A protein surface that mixes nonpolar patches with charged side chains poses a chemical problem: covering it releases water, but any charge buried along the way needs a new partner. The target here is a bacterial acylphosphatase, and the binder is a nanobody (VHH). All structures are generated by models, and every effect on binding is predicted from them rather than measured.

Target sequence: MTERQRRYFLVAGRVQGVGFRYFTRATACELGLGGFVRNRPDGLVEIEVEGEVVAMGEFEKAVRKGPPGARVETFTTEPRPLAASSPREFTIAV

Starting nanobody: QVQLVESGGGLVQAEGSLRLSCLVSGDISSIYGMGWYRQAPGKQREFVARIIALGYIDYADSVRGRFTISKDNSKKTLYLQMGSLQPEDTAVYYCRLRDRDEYWGQGTQVTVSS

Predicted structure:
């Protein structure tokens, strides 16, 4: 049985308007993870993502690097309780 | 329909090189990821290398520094340049493409002799 986790990420830097949310969704879909990514009014990007632990590690590595147009300056993470039902999709939230 | 056709496999001596190609055909609206996976006899299919949208590249630790993934969008072709091949790299190599759906090729055999 494969271990699962859910995590919250808060990302600062040149991360809005540079394809970061699209990159995040593509990465989650590639790795079979569910959750969401959202731009915050204060210029940060927040992510909540859930899935198999190995895939979650690969996701974090990719997001810390970011796409070529982004520059991740600070990156914080914290655990979250698993959702009542496993999310089937990863969405870009408003 | 999306189809993936691998080529470039074969028999090669240890320390040799091969270049695999994966020709992508069909209607593709948006690609989230493309990559290579392999399956040795009696083992589960394992990740080798991938390109995620906007150019993020990742490798399995066992091939990092020896293999290079690349793509040519004009030729709709994904490549895997394999160097310093060892007998442990012997496997069927599969091309994978992820958009909204997941697509796999039929595989190409790579055999590395000692």
């Amino acid at each position: 049985m494969t271990e699962r986790q859910r995590r919250y990420f808060l990302v600062a830097g040149r991360v809005q308007g540079v394809g970061f949310r699209y990159f995040t969704r593509a990465t989650a879909c590639e790795l079979g993870l569910g959750g969401f990514v959202r731009n915050r009014p204060d210029g940060l990007v927040e992510i909540e993502v859930e899935g198999e632990v190995v895939a979650m590690g690969e996701f974090e590595k990719a997001v810390r690097k970011g796409p070529p147009g982004a520059r991740v300056e600070t990156f914080t993470t914290e655990p979250r309780p698993l959702a009542a039902s496993s999310p089937r999709e990863f969405t870009i939230a408003v | 329909q999306v189809q993936l056709v691998e080529s470039g496999g074969g028999l090669v001596q240890a320390e040799g090189s091969l270049r695999l190609s994966c020709l992508v055909s069909g209607d593709i609206s948006s690609i989230y990821g493309m990559g290579w996976y392999r399956q040795a006899p009696g083992k589960q299919r394992e990740f080798v290398a991938r390109i995620i949208a906007l150019g993020y590249i990742d490798y399995a630790d066992s091939v990092r520094g020896r293999f290079t993934i690349s793509k040519d969008n004009s030729k709709k072709t994904l490549y895997l340049q394999m160097g310093s091949l060892q007998p442990e790299d012997t496997a069927v190599y599969y091309c994978r493409l992820r958009d909204r759906d997941e697509y796999w090729g039929q595989g190409t055999q790579v055999t590395v002799s000692s």

Residues are numbered sequentially along each chain, without an antibody numbering scheme, and belong to the nanobody unless assigned to the target. Each step mutates the best design so far, called the parent.

Step 1 changes Tyr56 to Ser in CDR2, and predicted affinity falls. The mutation replaces a broad aromatic ring with a small polar group. Neither design can be placed reliably on the target, so the loss cannot be traced to a contact. The starting design remains the parent.

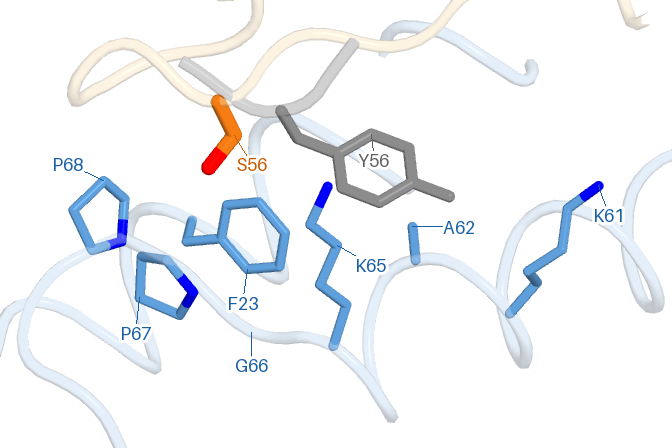
Tyr56 to Ser, with the old side chain in gray, the new one in orange and target residues, including Phe23, Lys65 and Pro67, in blue. Each close-up shows one of several predicted models, with close polar atoms joined by dashes; the discussion ignores those that don't recur across predictions.

Step 2 combines Gly33 to Tyr in CDR1 with Leu54 to Asp in CDR2, and is predicted to weaken binding. One mutation adds bulk and the other puts a charge in place of hydrocarbon. With the binding geometry still uncertain, either could be responsible, and both are dropped.

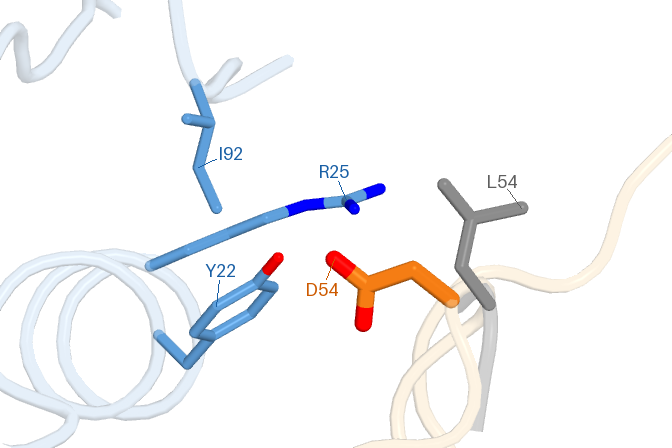
Leu54 to Asp near target Tyr22, Arg25 and Ile92, with the parent overlaid on the variant's pose.

In step 3, Ile52 to Phe in CDR2, the modelled interaction gets weaker. The side chain stays nonpolar but becomes larger and flatter. No dependable structure shows whether that shape is the difficulty, and Ile52 stays.

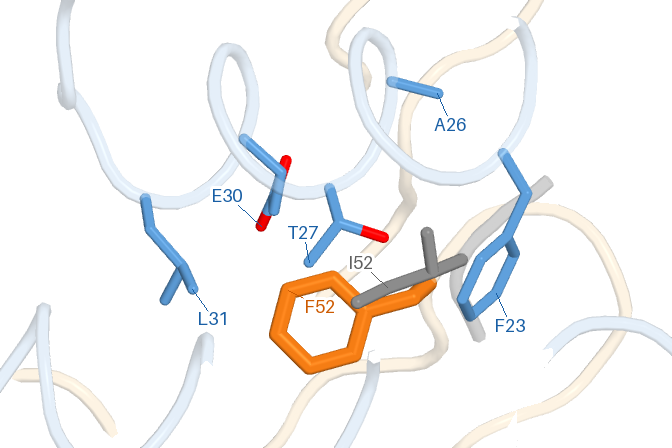
Ile52 to Phe beside target Phe23, Ala26, Thr27 and Glu30.

Step 4 changes Asp99 to Thr in CDR3, and predicted affinity rises. The nanobody now adopts a defined position, yet Thr99 makes no consistent contact with the target, so direct contacts do not explain the gain. One possibility is that removing a negative charge eases the approach to target Glu30, which nearby Arg96 and Arg98 both engage. This variant becomes the parent.

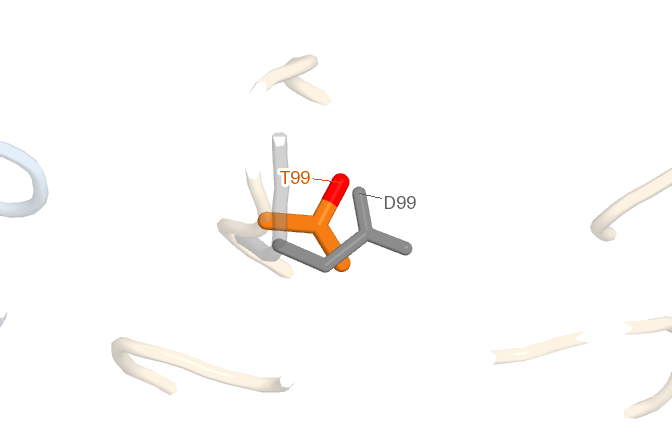
Asp99 to Thr, with no target residue near enough to be drawn.

Step 5 pairs Tyr32 to Ile in CDR1 with Arg98 to Lys in CDR3, and predicted affinity falls sharply. In the parent, Tyr32 rests against target Ala26 and Cys29, while Arg98 donates a hydrogen bond to the backbone of target Cys29 and lies along target Glu30. The variant has no reliable placement. Lysine keeps the charge of arginine but lacks its flat, multiply hydrogen-bonding end, which may matter, although the two mutations are not separated. Neither is kept.

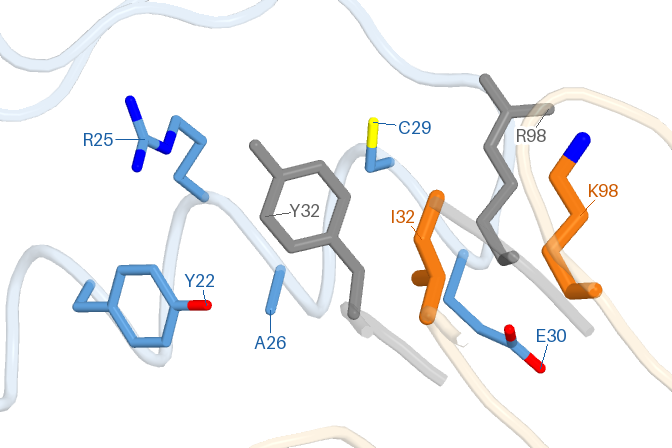
Tyr32 to Ile and Arg98 to Lys, with target Ala26, Cys29 and Glu30.

At the same positions, step 6 makes Tyr32 to Phe and Arg98 to Ile, and the modelled interaction gets much weaker. Phenylalanine retains the ring that met target Ala26 and Cys29, whereas an isoleucine side chain can supply neither the charge nor the hydrogen bond of Arg98. The docking again becomes uncertain. Loss of Arg98 is the likelier cause on chemical grounds, and the parent is unchanged.

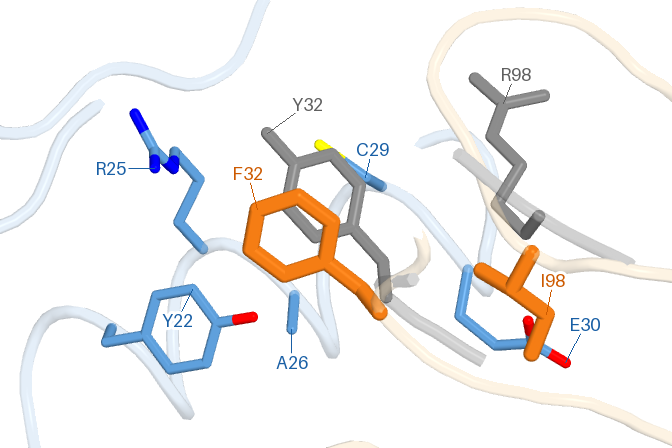
Tyr32 to Phe and Arg98 to Ile, overlaid on the parent's pose near target Ala26, Cys29 and Glu30.

Step 7, Ile52 to Ser with Leu54 to Val, is predicted to weaken binding greatly. The parent's Ile52 covers target Phe23, Ala26, Thr27 and Glu30 along one face of a helix, and Leu54 reaches target Gly19, Tyr22 and Pro67. Both replacements are smaller, and the variant finds no clear orientation. Together they probably remove too much nonpolar surface, and the pair is discarded.

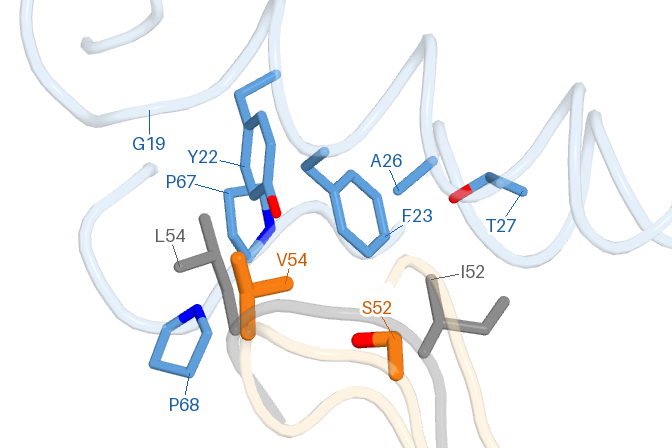
Ile52 to Ser and Leu54 to Val, overlaid on the parent's pose near target Tyr22, Phe23, Ala26 and Pro67.

With Tyr32 to Ser and Gly33 to Phe in step 8, predicted affinity falls steeply. Serine gives up the ring that lay against target Ala26 and Cys29, and phenylalanine adds one where Gly33 only grazed target Glu30. Lost packing, crowding at position 33 or both could explain why the complex is no longer well defined. The parent stands.

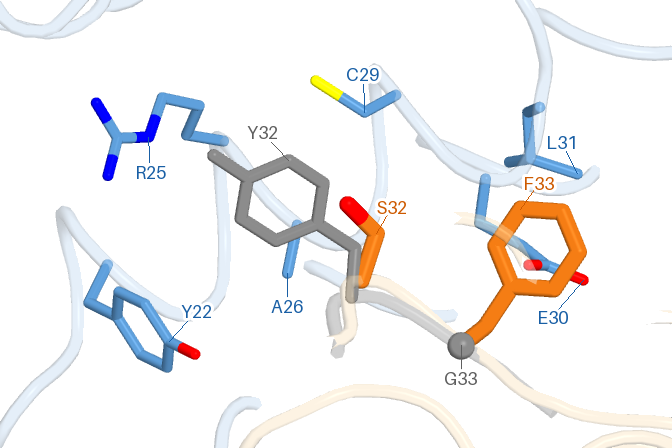
Tyr32 to Ser and Gly33 to Phe, overlaid on the parent's pose beside target Ala26, Cys29 and Glu30.

Step 9 combines Tyr56 to Phe in CDR2 with Arg96 to Lys in CDR3, and the modelled interaction gets stronger. The nanobody shifts on the target. Tyr56 touched target Phe23, Ala62 and Lys65, whereas Phe56 sits among target Tyr22, Phe23 and Pro67, a cluster of rings that plausibly suits a side chain with no hydroxyl to dehydrate. Lys96 keeps the salt bridge to target Glu30 but gives up the hydrogen bond that arginine made to its backbone.

Elsewhere, Arg50 trades its salt bridge with target Glu30 for one with target Glu58, which also gains a hydrogen bond from framework Tyr37. The Gly33 backbone bonds to target Glu30, and Tyr32 leaves target Ala26. Both mutations are carried forward, and this step cannot divide the credit between them.

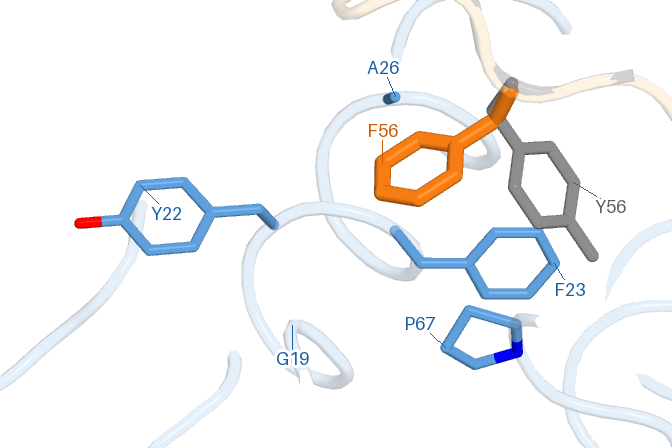
Tyr56 to Phe among target Tyr22, Phe23 and Pro67, with the earlier binder overlaid on the variant's pose.

Step 10 changes Arg98 to Tyr and is predicted to weaken binding severely. In the shifted parent, Arg98 lies against target Glu30 and hydrogen-bonds to its backbone. With tyrosine, no trustworthy arrangement emerges. This single mutation isolates position 98 and suggests that a flexible, positively charged donor suits this acidic end of the target helix. Arg98 is retained.

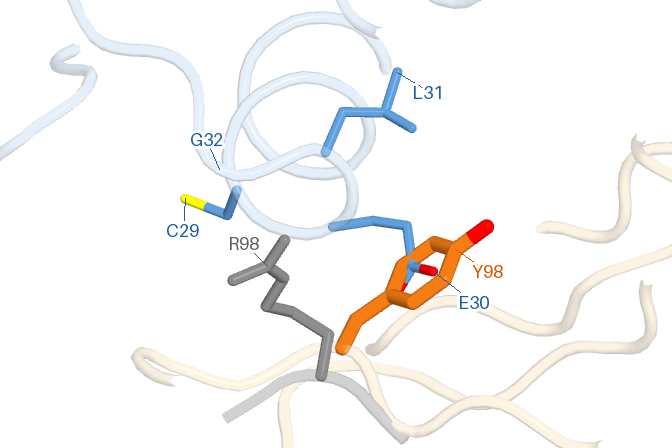
Arg98 to Tyr, overlaid on the parent's pose near target Cys29, Glu30, Leu31 and Gly32.

Step 11 joins Ile28 to Val in CDR1 with Lys96 to Arg, and predicted affinity falls a long way. Neither residue at position 28 touches the target consistently. Arg96 keeps the salt bridge to target Glu30 and regains the bond to its backbone, and Arg50 now presses on the same glutamate. However, Ala53 parts from target Ala26, and the Tyr59 backbone loses its hydrogen bond to target Lys65. Arginine may gain locally at the expense of the fit elsewhere, though an indirect effect of Val28 cannot be excluded. Both mutations are dropped.

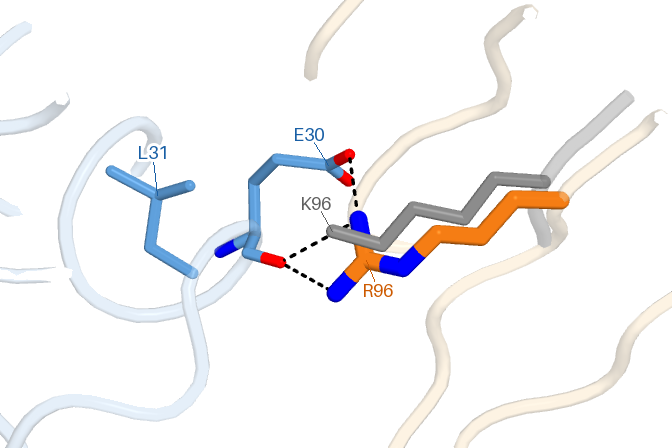
Lys96 to Arg beside target Glu30 and Leu31.

In step 12, Tyr32 to Pro, the modelled interaction gets far weaker. The parent's Tyr32 contacts target Cys29, while the variant cannot be positioned with confidence. Proline restricts the backbone and removes an amide hydrogen, so it may distort CDR1 next to the bond between Gly33 and target Glu30. It is not kept.

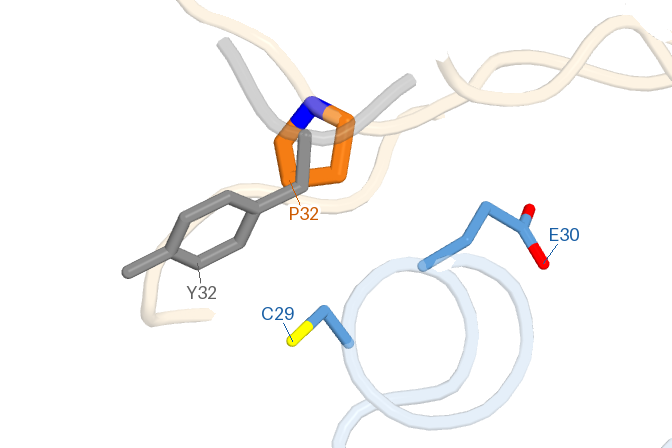
Tyr32 to Pro beside target Cys29 and Glu30.

Step 13 changes Arg98 to Trp, and predicted affinity falls sharply. The contacts with target Glu30 give way to an unresolved complex. Tryptophan, like tyrosine, is large and can donate a hydrogen bond, so those properties alone appear unable to replace the charge and shape of arginine. The parent keeps Arg98.

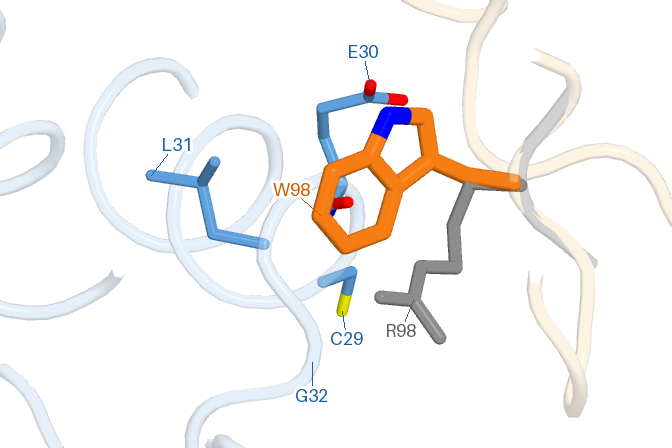
Arg98 to Trp, overlaid on the parent's pose near target Cys29, Glu30, Leu31 and Gly32.

Step 14, Gly33 to Asp with Ile52 to Met, is predicted to weaken binding greatly. Gly33 bonded through its backbone to target Glu30, and Ile52 fitted against target Ala26, Thr27 and Glu30. The variant has no settled orientation. Aspartate could repel the target's glutamate, and flexible methionine could fit the helix less well than branched isoleucine, but their shares are unknown. Neither is adopted.

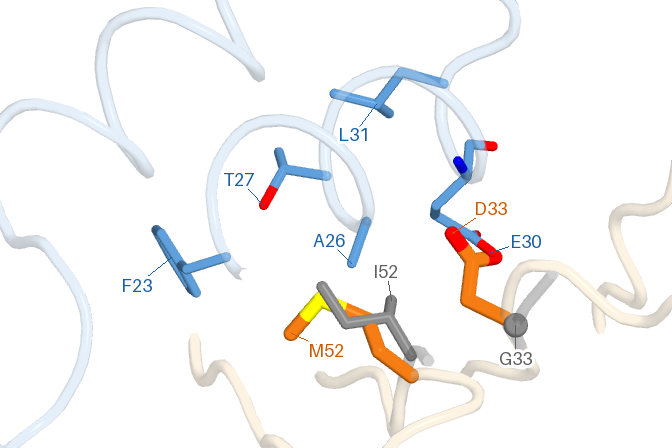
Gly33 to Asp and Ile52 to Met, overlaid on the parent's pose near target Ala26, Thr27 and Glu30.

Step 15 pairs Tyr32 to Lys with Phe56 to Ile, and the modelled interaction gets much weaker. Two rings disappear at once, one from target Cys29 and the other from target Tyr22, Phe23 and Pro67, and the placement becomes unreliable. This result alone does not show which loss matters, and the parent is retained.

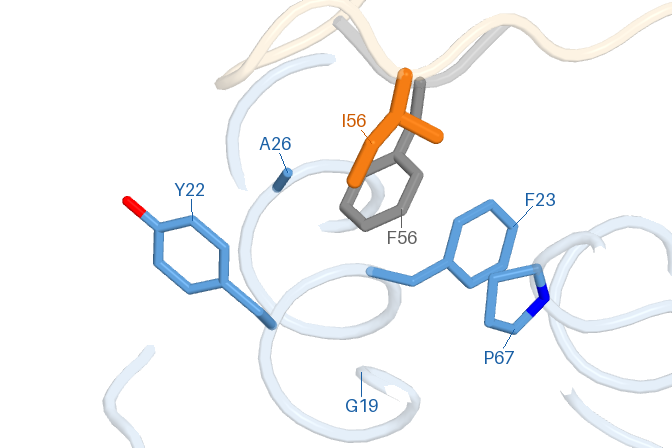
Phe56 to Ile among target Tyr22, Phe23 and Pro67.

With Ala53 to Ile in CDR2, step 16 is predicted to weaken binding. Both side chains touch target Ala26, so the contacts offer no clear explanation. The added hydrocarbon finds no new partner, and Ala53 stays.

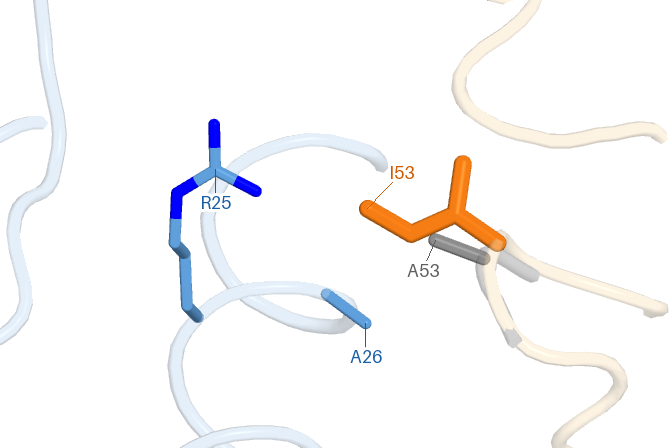
Ala53 to Ile beside target Arg25 and Ala26.

Step 17 makes Tyr32 to Lys alone, and predicted affinity rises. Lys32 maintains the contact with target Cys29, presumably through its methylene chain, and its charge may suit the neighborhood of target Glu30. That glutamate loses its bond to the Gly33 backbone but regains a salt bridge with Arg50, while Ile52 again reaches target Phe23. Lys32 joins the parent. Since position 32 evidently needs no ring, the loss in step 15 probably stems from Phe56 to Ile.

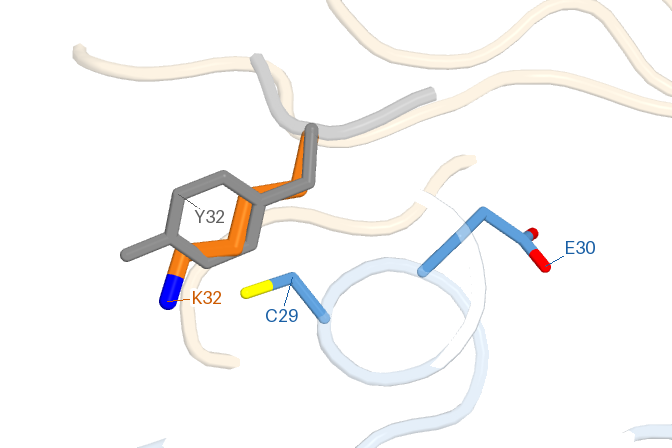
Tyr32 to Lys beside target Cys29 and Glu30.

Step 18 combines Ala53 to Glu with Tyr59 to Thr, both in CDR2, and the modelled interaction gets stronger. Where Ala53 rested on target Ala26, Glu53 only brushes target Ala26 and Cys29. Thr59 preserves the backbone hydrogen bond to target Lys65. An unfavorable approach of Arg64 to target Lys65 disappears, but a similar one arises between Arg100 and target Arg88, and Ile52 leaves target Phe23. These mixed changes do not clearly explain the gain or assign it to either mutation. Both are kept.

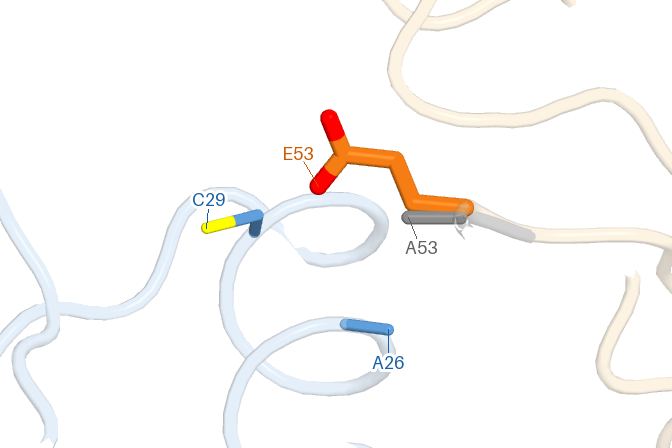
Ala53 to Glu beside target Ala26 and Cys29.

The design from step 18 is the best overall, with predicted affinity far above that of the start. It carries Tyr32 to Lys, Ala53 to Glu, Tyr56 to Phe, Tyr59 to Thr, Arg96 to Lys and Asp99 to Thr, and its interface is modelled with confidence.

Final nanobody: QVQLVESGGGLVQAEGSLRLSCLVSGDISSIKGMGWYRQAPGKQREFVARIIELGFIDTADSVRGRFTISKDNSKKTLYLQMGSLQPEDTAVYYCKLRTRDEYWGQGTQVTVSS

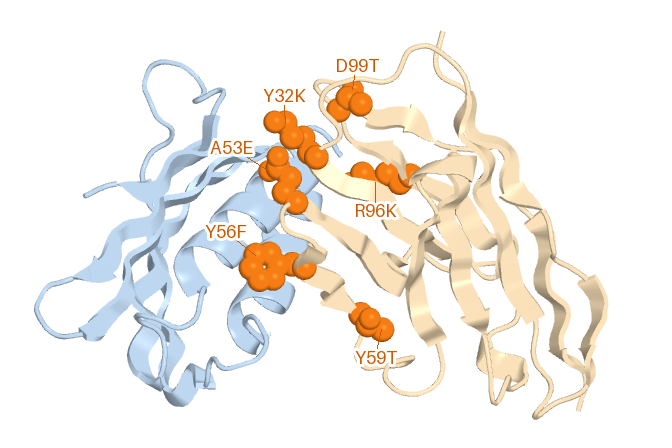
The whole final complex, with the target in pale blue, the nanobody in pale orange and side chains that differ from the start as orange spheres.

Against this target, the predictions favor a nonpolar CDR2 patch bordered by complementary charges. Ile52 covers target Ala26 and Thr27, Leu54 meets target Tyr22, and an aromatic Phe56 sits among target Tyr22, Phe23 and Pro67. Target Glu30 is best served by positive side chains, with salt bridges from Arg50 and Lys96 and a hydrogen bond from Arg98 to its backbone. Nearby, lysine is preferred to tyrosine at position 32, and neutral threonine to aspartate at 99. Arg50 and Tyr37 engage target Glu58, while Asp58, Asp61 and the backbone at position 59 hold target Lys65.

The predictions disfavor aromatic replacements for Arg98, proline at 32 and isoleucine at 53. With less certainty, because the evidence comes from paired mutations or poorly defined complexes, they also argue against replacing Ile52 or Leu54, removing the ring at 56, adding bulk or negative charge at Gly33, and restoring arginine at 96.